Refining a minibinder against the WH1 domain of human WASL

The target is the WH1 domain of human actin nucleation-promoting factor WASL.

Target sequence: LGKKCVTMSSAVVQLYAADRNCMWSKKCSGVACLVKDNPQRSYFLRIFDIKDGKLLWEQELYNNFVYNSPRGYFHTFAGDTCQVALNFANEEEAKKFRKAVTDLLGRR

Starting binder sequence: MSARLRGMSRAEILAILAEEAERVERRLRRRGLRGEAEDLRRRSRNALELARDMPDFFQPGVVVLEDLIEMYERILQ

The two are predicted to dock like this:
Amino acid sequence: LGKKCVTMSSAVVQLYAADRNCMWSKKCSGVACLVKDNPQRSYFLRIFDIKDGKLLWEQELYNNFVYNSPRGYFHTFAGDTCQVALNFANEEEAKKFRKAVTDLLGRR
Amino acid sequence: MSARLRGMSRAEILAILAEEAERVERRLRRRGLRGEAEDLRRRSRNALELARDMPDFFQPGVVVLEDLIEMYERILQ
Repeated sequence: LGKKCVTMSSAVVQLYAADRNCMWSKKCSGVACLVKDNPQRSYFLRIFDIKDGKLLWEQELYNNFVYNSPRGYFHTFAGDTCQVALNFANEEEAKKFRKAVTDLLGRR
Repeated sequence: MSARLRGMSRAEILAILAEEAERVERRLRRRGLRGEAEDLRRRSRNALELARDMPDFFQPGVVVLEDLIEMYERILQ
């Protein structure tokens, strides 16, 4: 059997989400992974807890997904219900992660 | 954003948080936690930059900075 899910890129992040009043709050932190999910035939951004590896949060890369990078270390996008931000611990990891996401979005 | 910061100007808020981050960084270095201190220094500078340079991201920059300070203060306890 081939792998069911493949990690294409990963980086340490804090995740924030904005409410209707554009007030941001922290939702979790961990390792963000760009994942090819073969059973679902789709790609996901998933965040896993560093300590126990538990899935904390996920976002499908829906059609017409736009990945914004106001700063090299701070990226935003429209999540399923609200605007979401990833704050990266390391800017070099952030650059690699962004490239992986934007390359994927450009191929679709 | 912390309730204690309500009513302050943006500049006052950032000055207070920058000073708090620097104090926590110094405490980390005194404890020999050099990697943690450098991580806080780098990430707090990024958060301050975000809050100062991008008006639309002032509030999330403050929240990020508060989060970083709290995280490392817990390590010192």

Every structure and binding outcome here is a computed prediction, and none has been measured.

The first design is D53Y/D67S. Binder D53 forms a salt bridge with target R71, while D67 pairs with target K26 and hydrogen-bonds to Q14 and Y16. The predicted result is a large impairment of binding. The binder no longer has a reliable placement, plausibly because it has lost the carboxylates facing those basic residues, though the two changes cannot be separated.

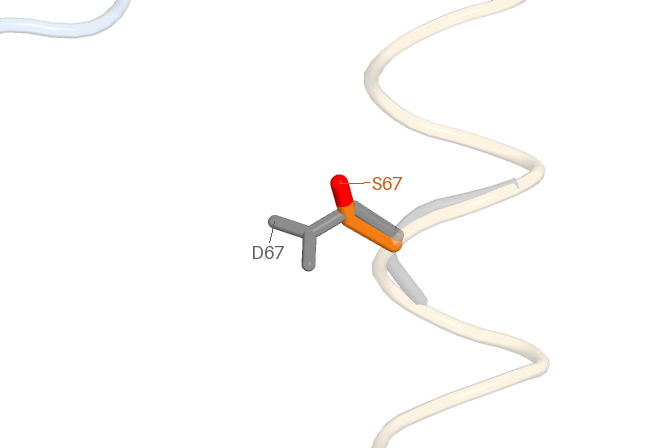
D67S with the parent superposed on the new model, old side chain gray and new orange; target residues, blue in close-ups, are too distant to appear. Throughout, dashed lines are the polar contacts of just the one model drawn; some don't hold up in repeat predictions, and the text doesn't count them.

M54W replaces a loop methionine that rests against target P70 and R71. In the prediction, this seems to hurt binding badly. No dependable complex emerges, which suggests that a rigid indole cannot fit where the flexible methionine lies.

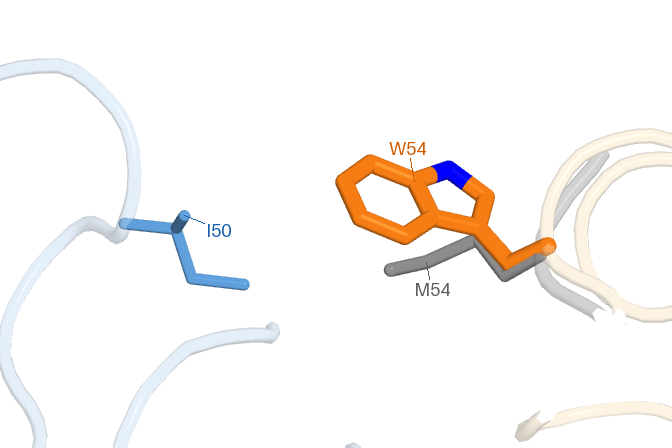
M54W with the parent superposed on the new model, showing target I50.

In M54N/Q59P/L68A, the same methionine changes along with two residues of helix 3. Binder Q59 lies against target M23 and W24 and hydrogen-bonds to the W24 backbone, while L68 only grazes target Q14. The combination is likely a major setback for predicted binding. The docking becomes uncertain; lost packing or a proline disturbing the helix could each be responsible.

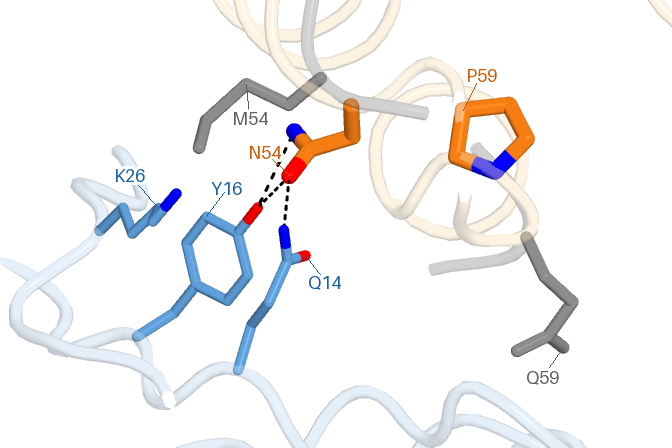
M54N and Q59P with the parent superposed on the new model, showing target Q14, Y16 and K26.

The binder is next changed by F57L/Q59D/P60F. F57 covers target P70, F74 and T76, Q59 meets target M23 and W24, and P60 also sits on W24. What follows is a steep fall in predicted binding. F60 reaches target Y16, W24, F74 and N87, and L57 touches W24 and F74, but D59 keeps only M23. Losing the backbone hydrogen bond may be costly, or the new ring may crowd the interface.

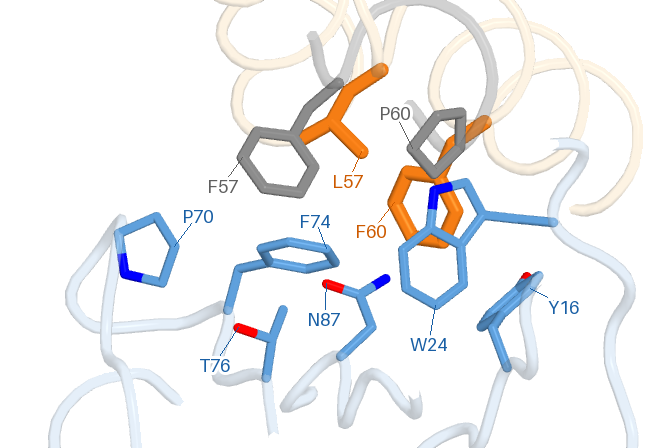
P60F and F57L with target Y16, W24, P70, F74, T76 and N87.

L5F/P60I/L65A changes the proline on target W24 and two residues with no consistent target contact. This seems to help modelled binding, and the design becomes the parent. I60 spans target Y16, W24 and F74, while binder F57 gains W24 and lets go of P70. A branched aliphatic side chain filling the space among aromatic rings is an attractive explanation, although the other two changes may contribute.

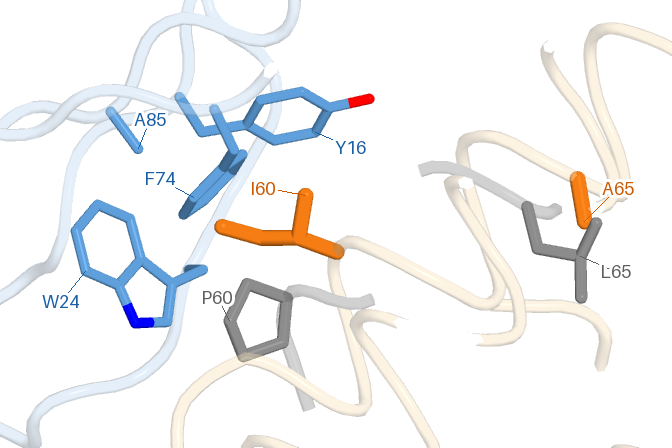
P60I and L65A with target Y16, W24, F74 and A85.

On this parent comes R43I/N46T/M54W. Binder R43 leans on target A89, N46 contacts target Y73 through packing and a backbone hydrogen bond, and M54 lies on target P70 and R71. The set is predicted to be a severe setback. There is no trustworthy pose to inspect, but M54W alone had that effect earlier, so the helix 2 changes need not be the cause.

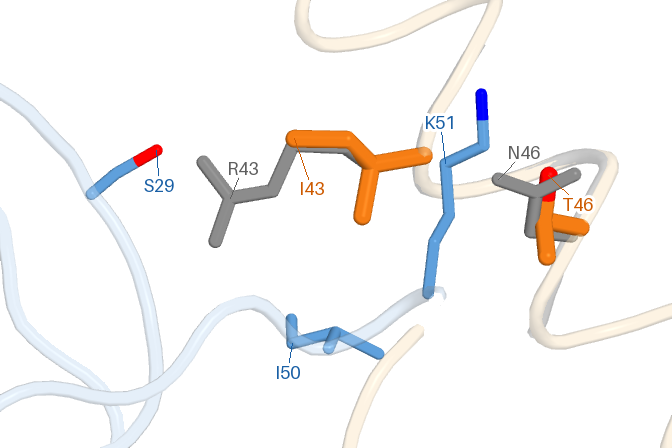
N46T and R43I with the parent superposed on the new model, showing target S29, I50 and K51.

R43I/V63I alters the arginine on target A89 and a valine that just brushes target Y16. The computed effect is weaker binding. I43 keeps A89 and I63 settles against target Y16 and W24, but binder D67 loses its salt bridge to target K26, and M54 leaves target P70. The added packing may come at the expense of neighboring contacts.

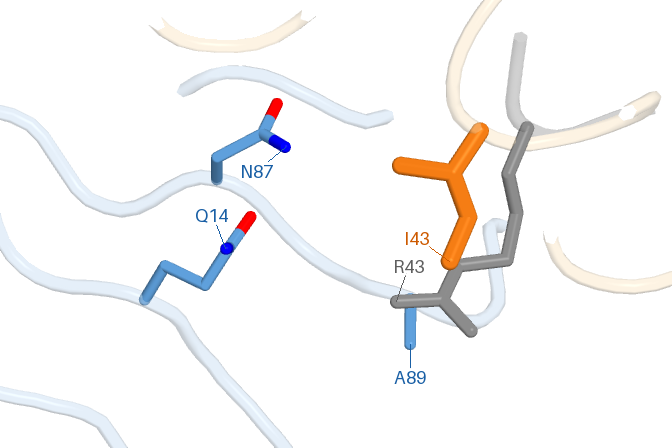
R43I with target Q14, N87 and A89.

L50W/I60W puts tryptophans where binder L50 meets target F74 and I60 meets target Y16, W24 and F74. By the model, this appears very harmful to binding. The binder cannot be placed with confidence, perhaps because two indoles directed at F74 need more room than the interface offers.

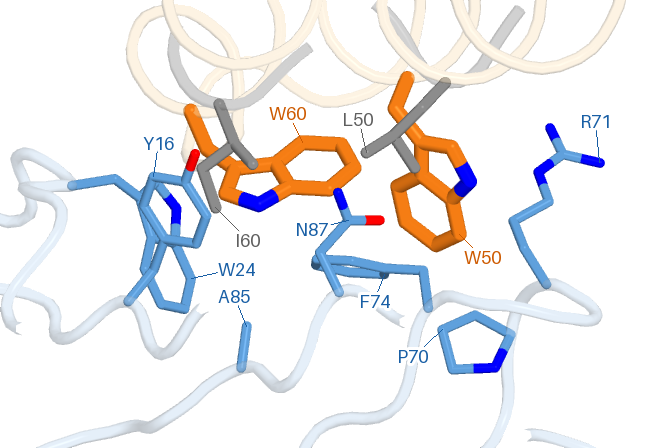
I60W and L50W with target Y16, W24, P70, R71, F74, A85 and N87.

M54W/F57W/V64T changes the methionine on target P70 and R71, the phenylalanine on target W24, F74 and T76, and the valine on target Y16 and N87. It is likely a large step backward in predicted binding. The arrangement of the chains is unreliable, as in the other designs carrying M54W, so we learn little about F57W or V64T individually.

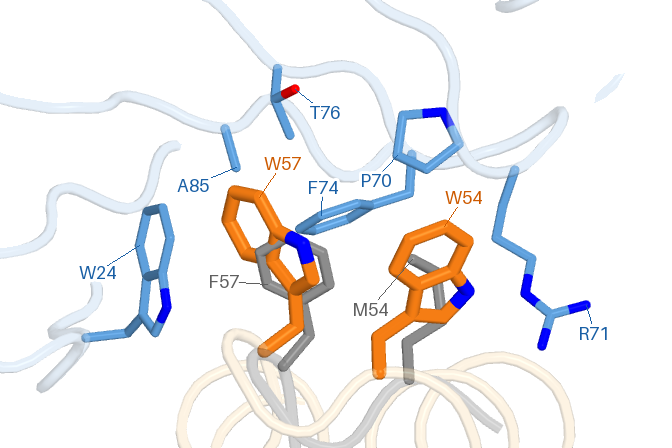
F57W and M54W with target W24, P70, R71, F74, T76 and A85.

M54Y alone places a phenol where the methionine contacts target P70 and R71. What follows is an impairment of predicted binding. Y54 keeps both contacts and adds hydrogen bonds to R71 and the P70 backbone, while the salt bridge from binder D67 to target K26 disappears. Accommodating the ring may shift the binder, and hydrogen bonds that compete with water often gain little.

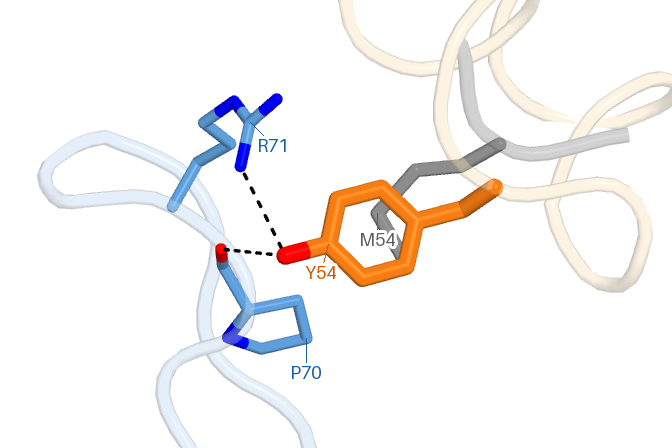
M54Y with target P70 and R71.

I60W enlarges only the isoleucine lying among target Y16, W24 and F74. It seems to hurt computed binding greatly. The model finds no convincing pose, and here one change is responsible. The simplest inference is that this hydrophobic site is too small for an indole.

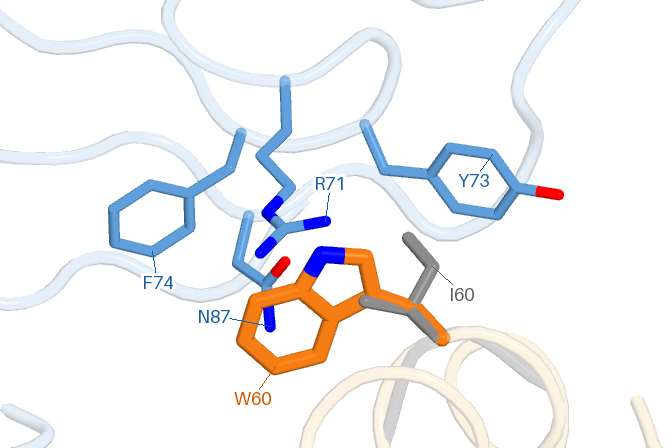
I60W with the parent superposed on the new model, showing target R71, Y73, F74 and N87.

L50I swaps the binder leucine on target F74 for its isomer. For predicted binding this is likely a wash, and the parent stays. The isoleucine keeps F74 and adds target Y73, so a similarly sized aliphatic residue seems to serve. Binder D67 again loses its salt bridge to target K26, a warning against blaming earlier setbacks on that loss alone.

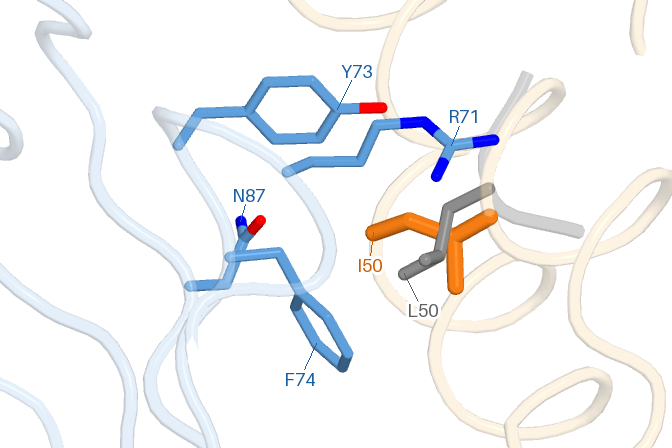
Binder L50I with target R71, Y73, F74 and N87.

In A3P/F57L, A3 has no lasting contact with the target, whereas F57 lies across target W24, F74 and T76. The predicted result is enhanced binding, and both changes are carried forward. L57 now rests on target P70, binder R43 hydrogen-bonds to target Q14, and Q59 and V63 pack against target M23 and Y16, respectively. A smaller loop residue may let the helices settle, though P3 could also matter. Evidently F57L, present in an earlier setback, is acceptable in this context.

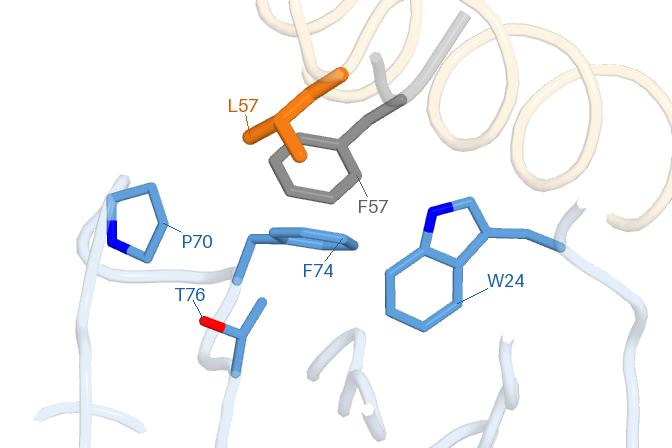
F57L with target W24, P70, F74 and T76.

R43M/V64Y/L68Q changes the arginine contacting target Q14 and A89, the valine on target Y16 and N87, and the leucine skimming Q14. This seems to damage modelled binding severely. Y64 and Q68 hydrogen-bond to N87 and Q14, respectively, but Y64 leaves Y16, M43 keeps only A89, and binder D67 loses its Q14 hydrogen bond and K26 salt bridge. The new polar contacts appear to be poor substitutes for the old network.

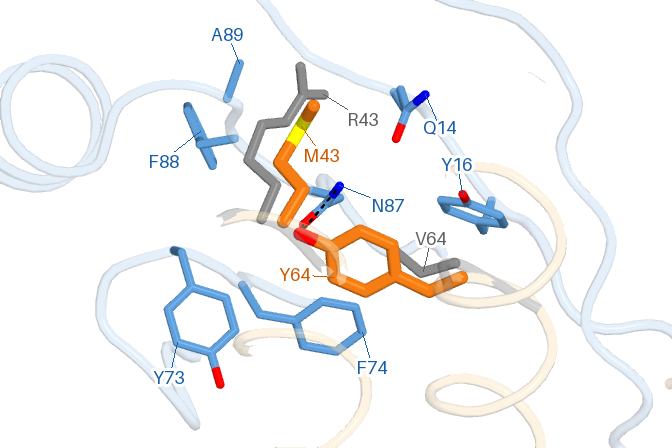
V64Y and R43M with target Q14, Y16, Y73, F74, N87, F88 and A89.

G61A adds a methyl group at a helix 3 position that makes no regular target contact. It is likely a slight improvement in predicted binding, and becomes the parent. A61 also stays clear of the target, but binder V63, D67 and M71 gain packing on target W24, Y16 and Q14, respectively, while D67 gives up its hydrogen bond to Q14. Alanine favors a helix more than glycine does, so it may steady this binding segment.

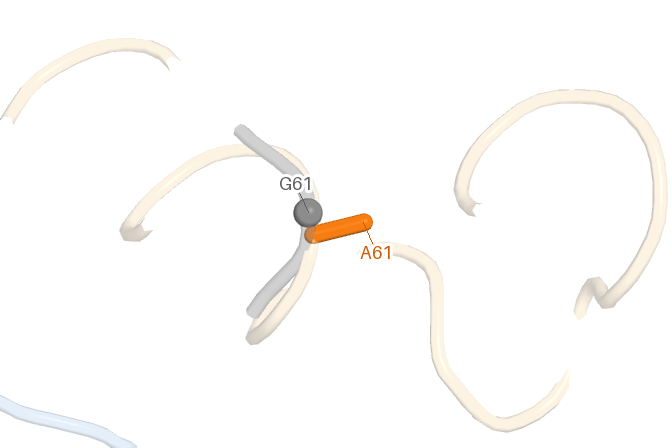
G61A, with no target residue near enough to be drawn.

The binder is then changed by R42V/I60F/L68Y. R42 hydrogen-bonds to the backbone of target A89, I60 now sits among target Y16, W24, F74 and A85, and L68 lightly touches target Q14 and N87. A large loss of predicted binding follows. V42 disengages, F60 keeps the isoleucine's partners, and Y68 hydrogen-bonds to N87, while binder R43 switches its hydrogen bond from Q14 to the A89 backbone. The missing arginine or either added ring could be at fault.

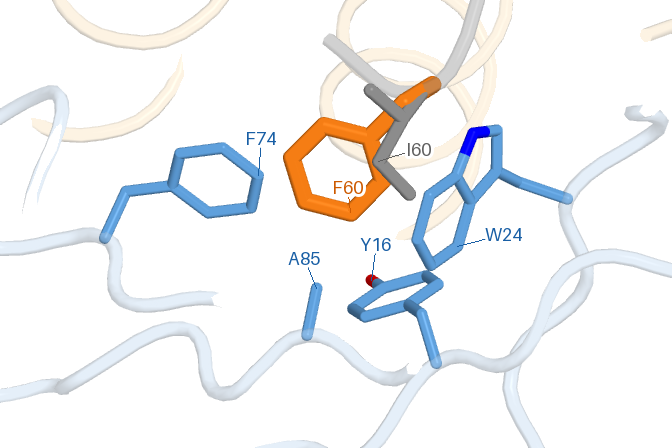
I60F with target Y16, W24, F74 and A85.

I60M/M71R replaces that same isoleucine and the methionine lying on target Q14. The prediction suggests that this hurts binding a great deal. M60 holds target W24 and F74 but loses Y16 and A85, R71 scarcely reaches Q14, and binder Q59 and V63 stop packing against W24. An unbranched chain may fill the site less well, though the new charge could share the blame.

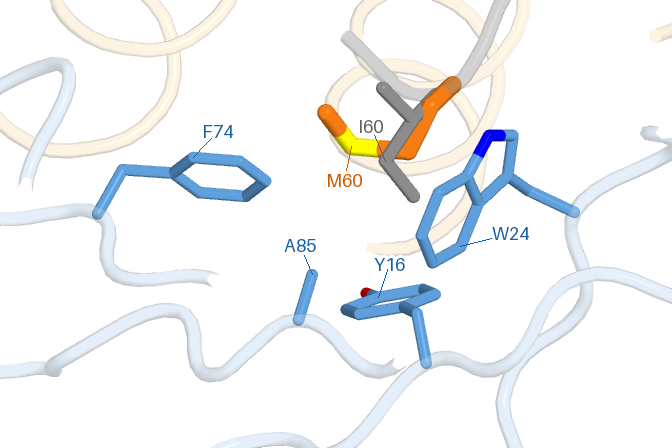
I60M with target Y16, W24, F74 and A85.

S44A/A61G/A65L involves only residues without stable target contacts, and restores the starting identities at binder positions 61 and 65. It is likely a setback for computed binding. The new residues remain off the interface, yet binder M54 and L57 lose their packing on the target loop around P70. The contacts do not show why, but a cost for restoring glycine would agree with G61A.

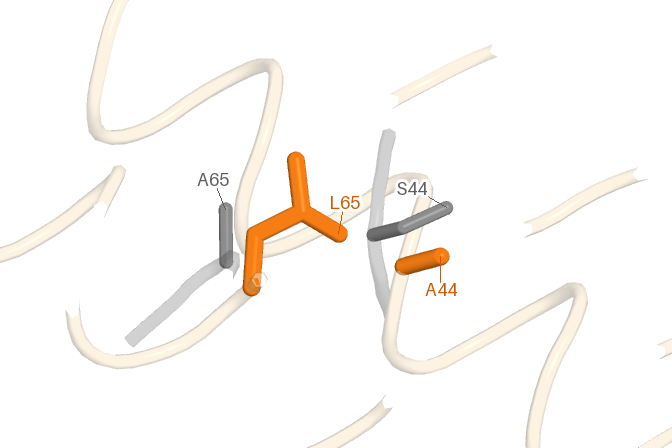
S44A and A65L, with no target residue near enough to be drawn.

M54I puts a branched side chain in place of the methionine on target P70 and R71. No net effect on binding is predicted, and the parent is kept. I54 retains both contacts. Taken with the tyrosine and tryptophan results, this suggests that the position accepts moderate aliphatic bulk more readily than an aromatic ring.

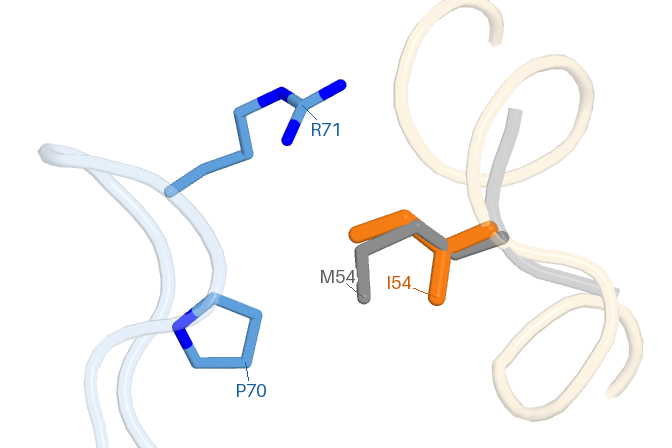
M54I with target P70 and R71.

The best design overall is the one produced by G61A. It carries A3P/L5F/F57L/P60I/G61A/L65A, has a confidently modelled interface, and is predicted to bind far better than the start.

Final binder sequence: MSPRFRGMSRAEILAILAEEAERVERRLRRRGLRGEAEDLRRRSRNALELARDMPDLFQIAVVVAEDLIEMYERILQ

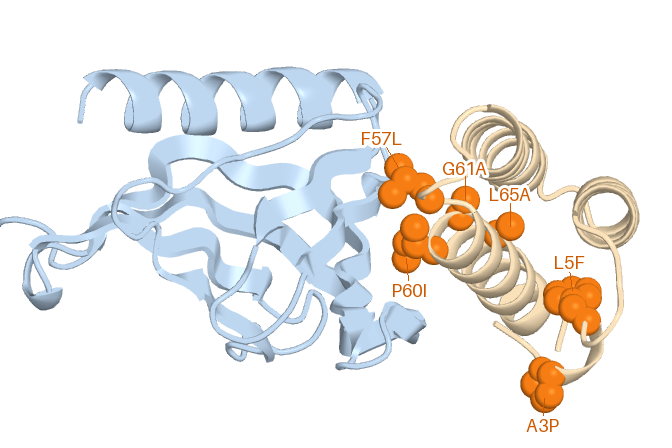
The final complex, with the target pale blue, the binder pale orange, and side chains that differ from the start as orange spheres.

The predictions favor a binder that covers the target's aromatic surface of Y16, W24 and F74 with moderately sized aliphatic side chains: isoleucine at binder position 60, leucine or isoleucine at 50, and valines at 63 and 64. Against the target loop around P70, they favor methionine or isoleucine at 54 and leucine at 57. Alanine at 61 gives a small predicted benefit, probably through helix stability.

Around that core, the favored design keeps its polar contacts. Binder R42 and Q59 hydrogen-bond to the target backbone at A89 and W24, R43 and N46 engage target Q14 and Y73, and D53 and D67 pair with target R71 and K26. These residues were changed only in combinations, so their individual worth is uncertain. The clearest things to avoid are tryptophan at 54 or 60 and tyrosine at 54. Designs with phenylalanine or methionine at 60, or without the two aspartates, also fare poorly, with the cause less well isolated. On this surface, predicted binding tends to reward a close fit more than the extra contacts of a larger side chain.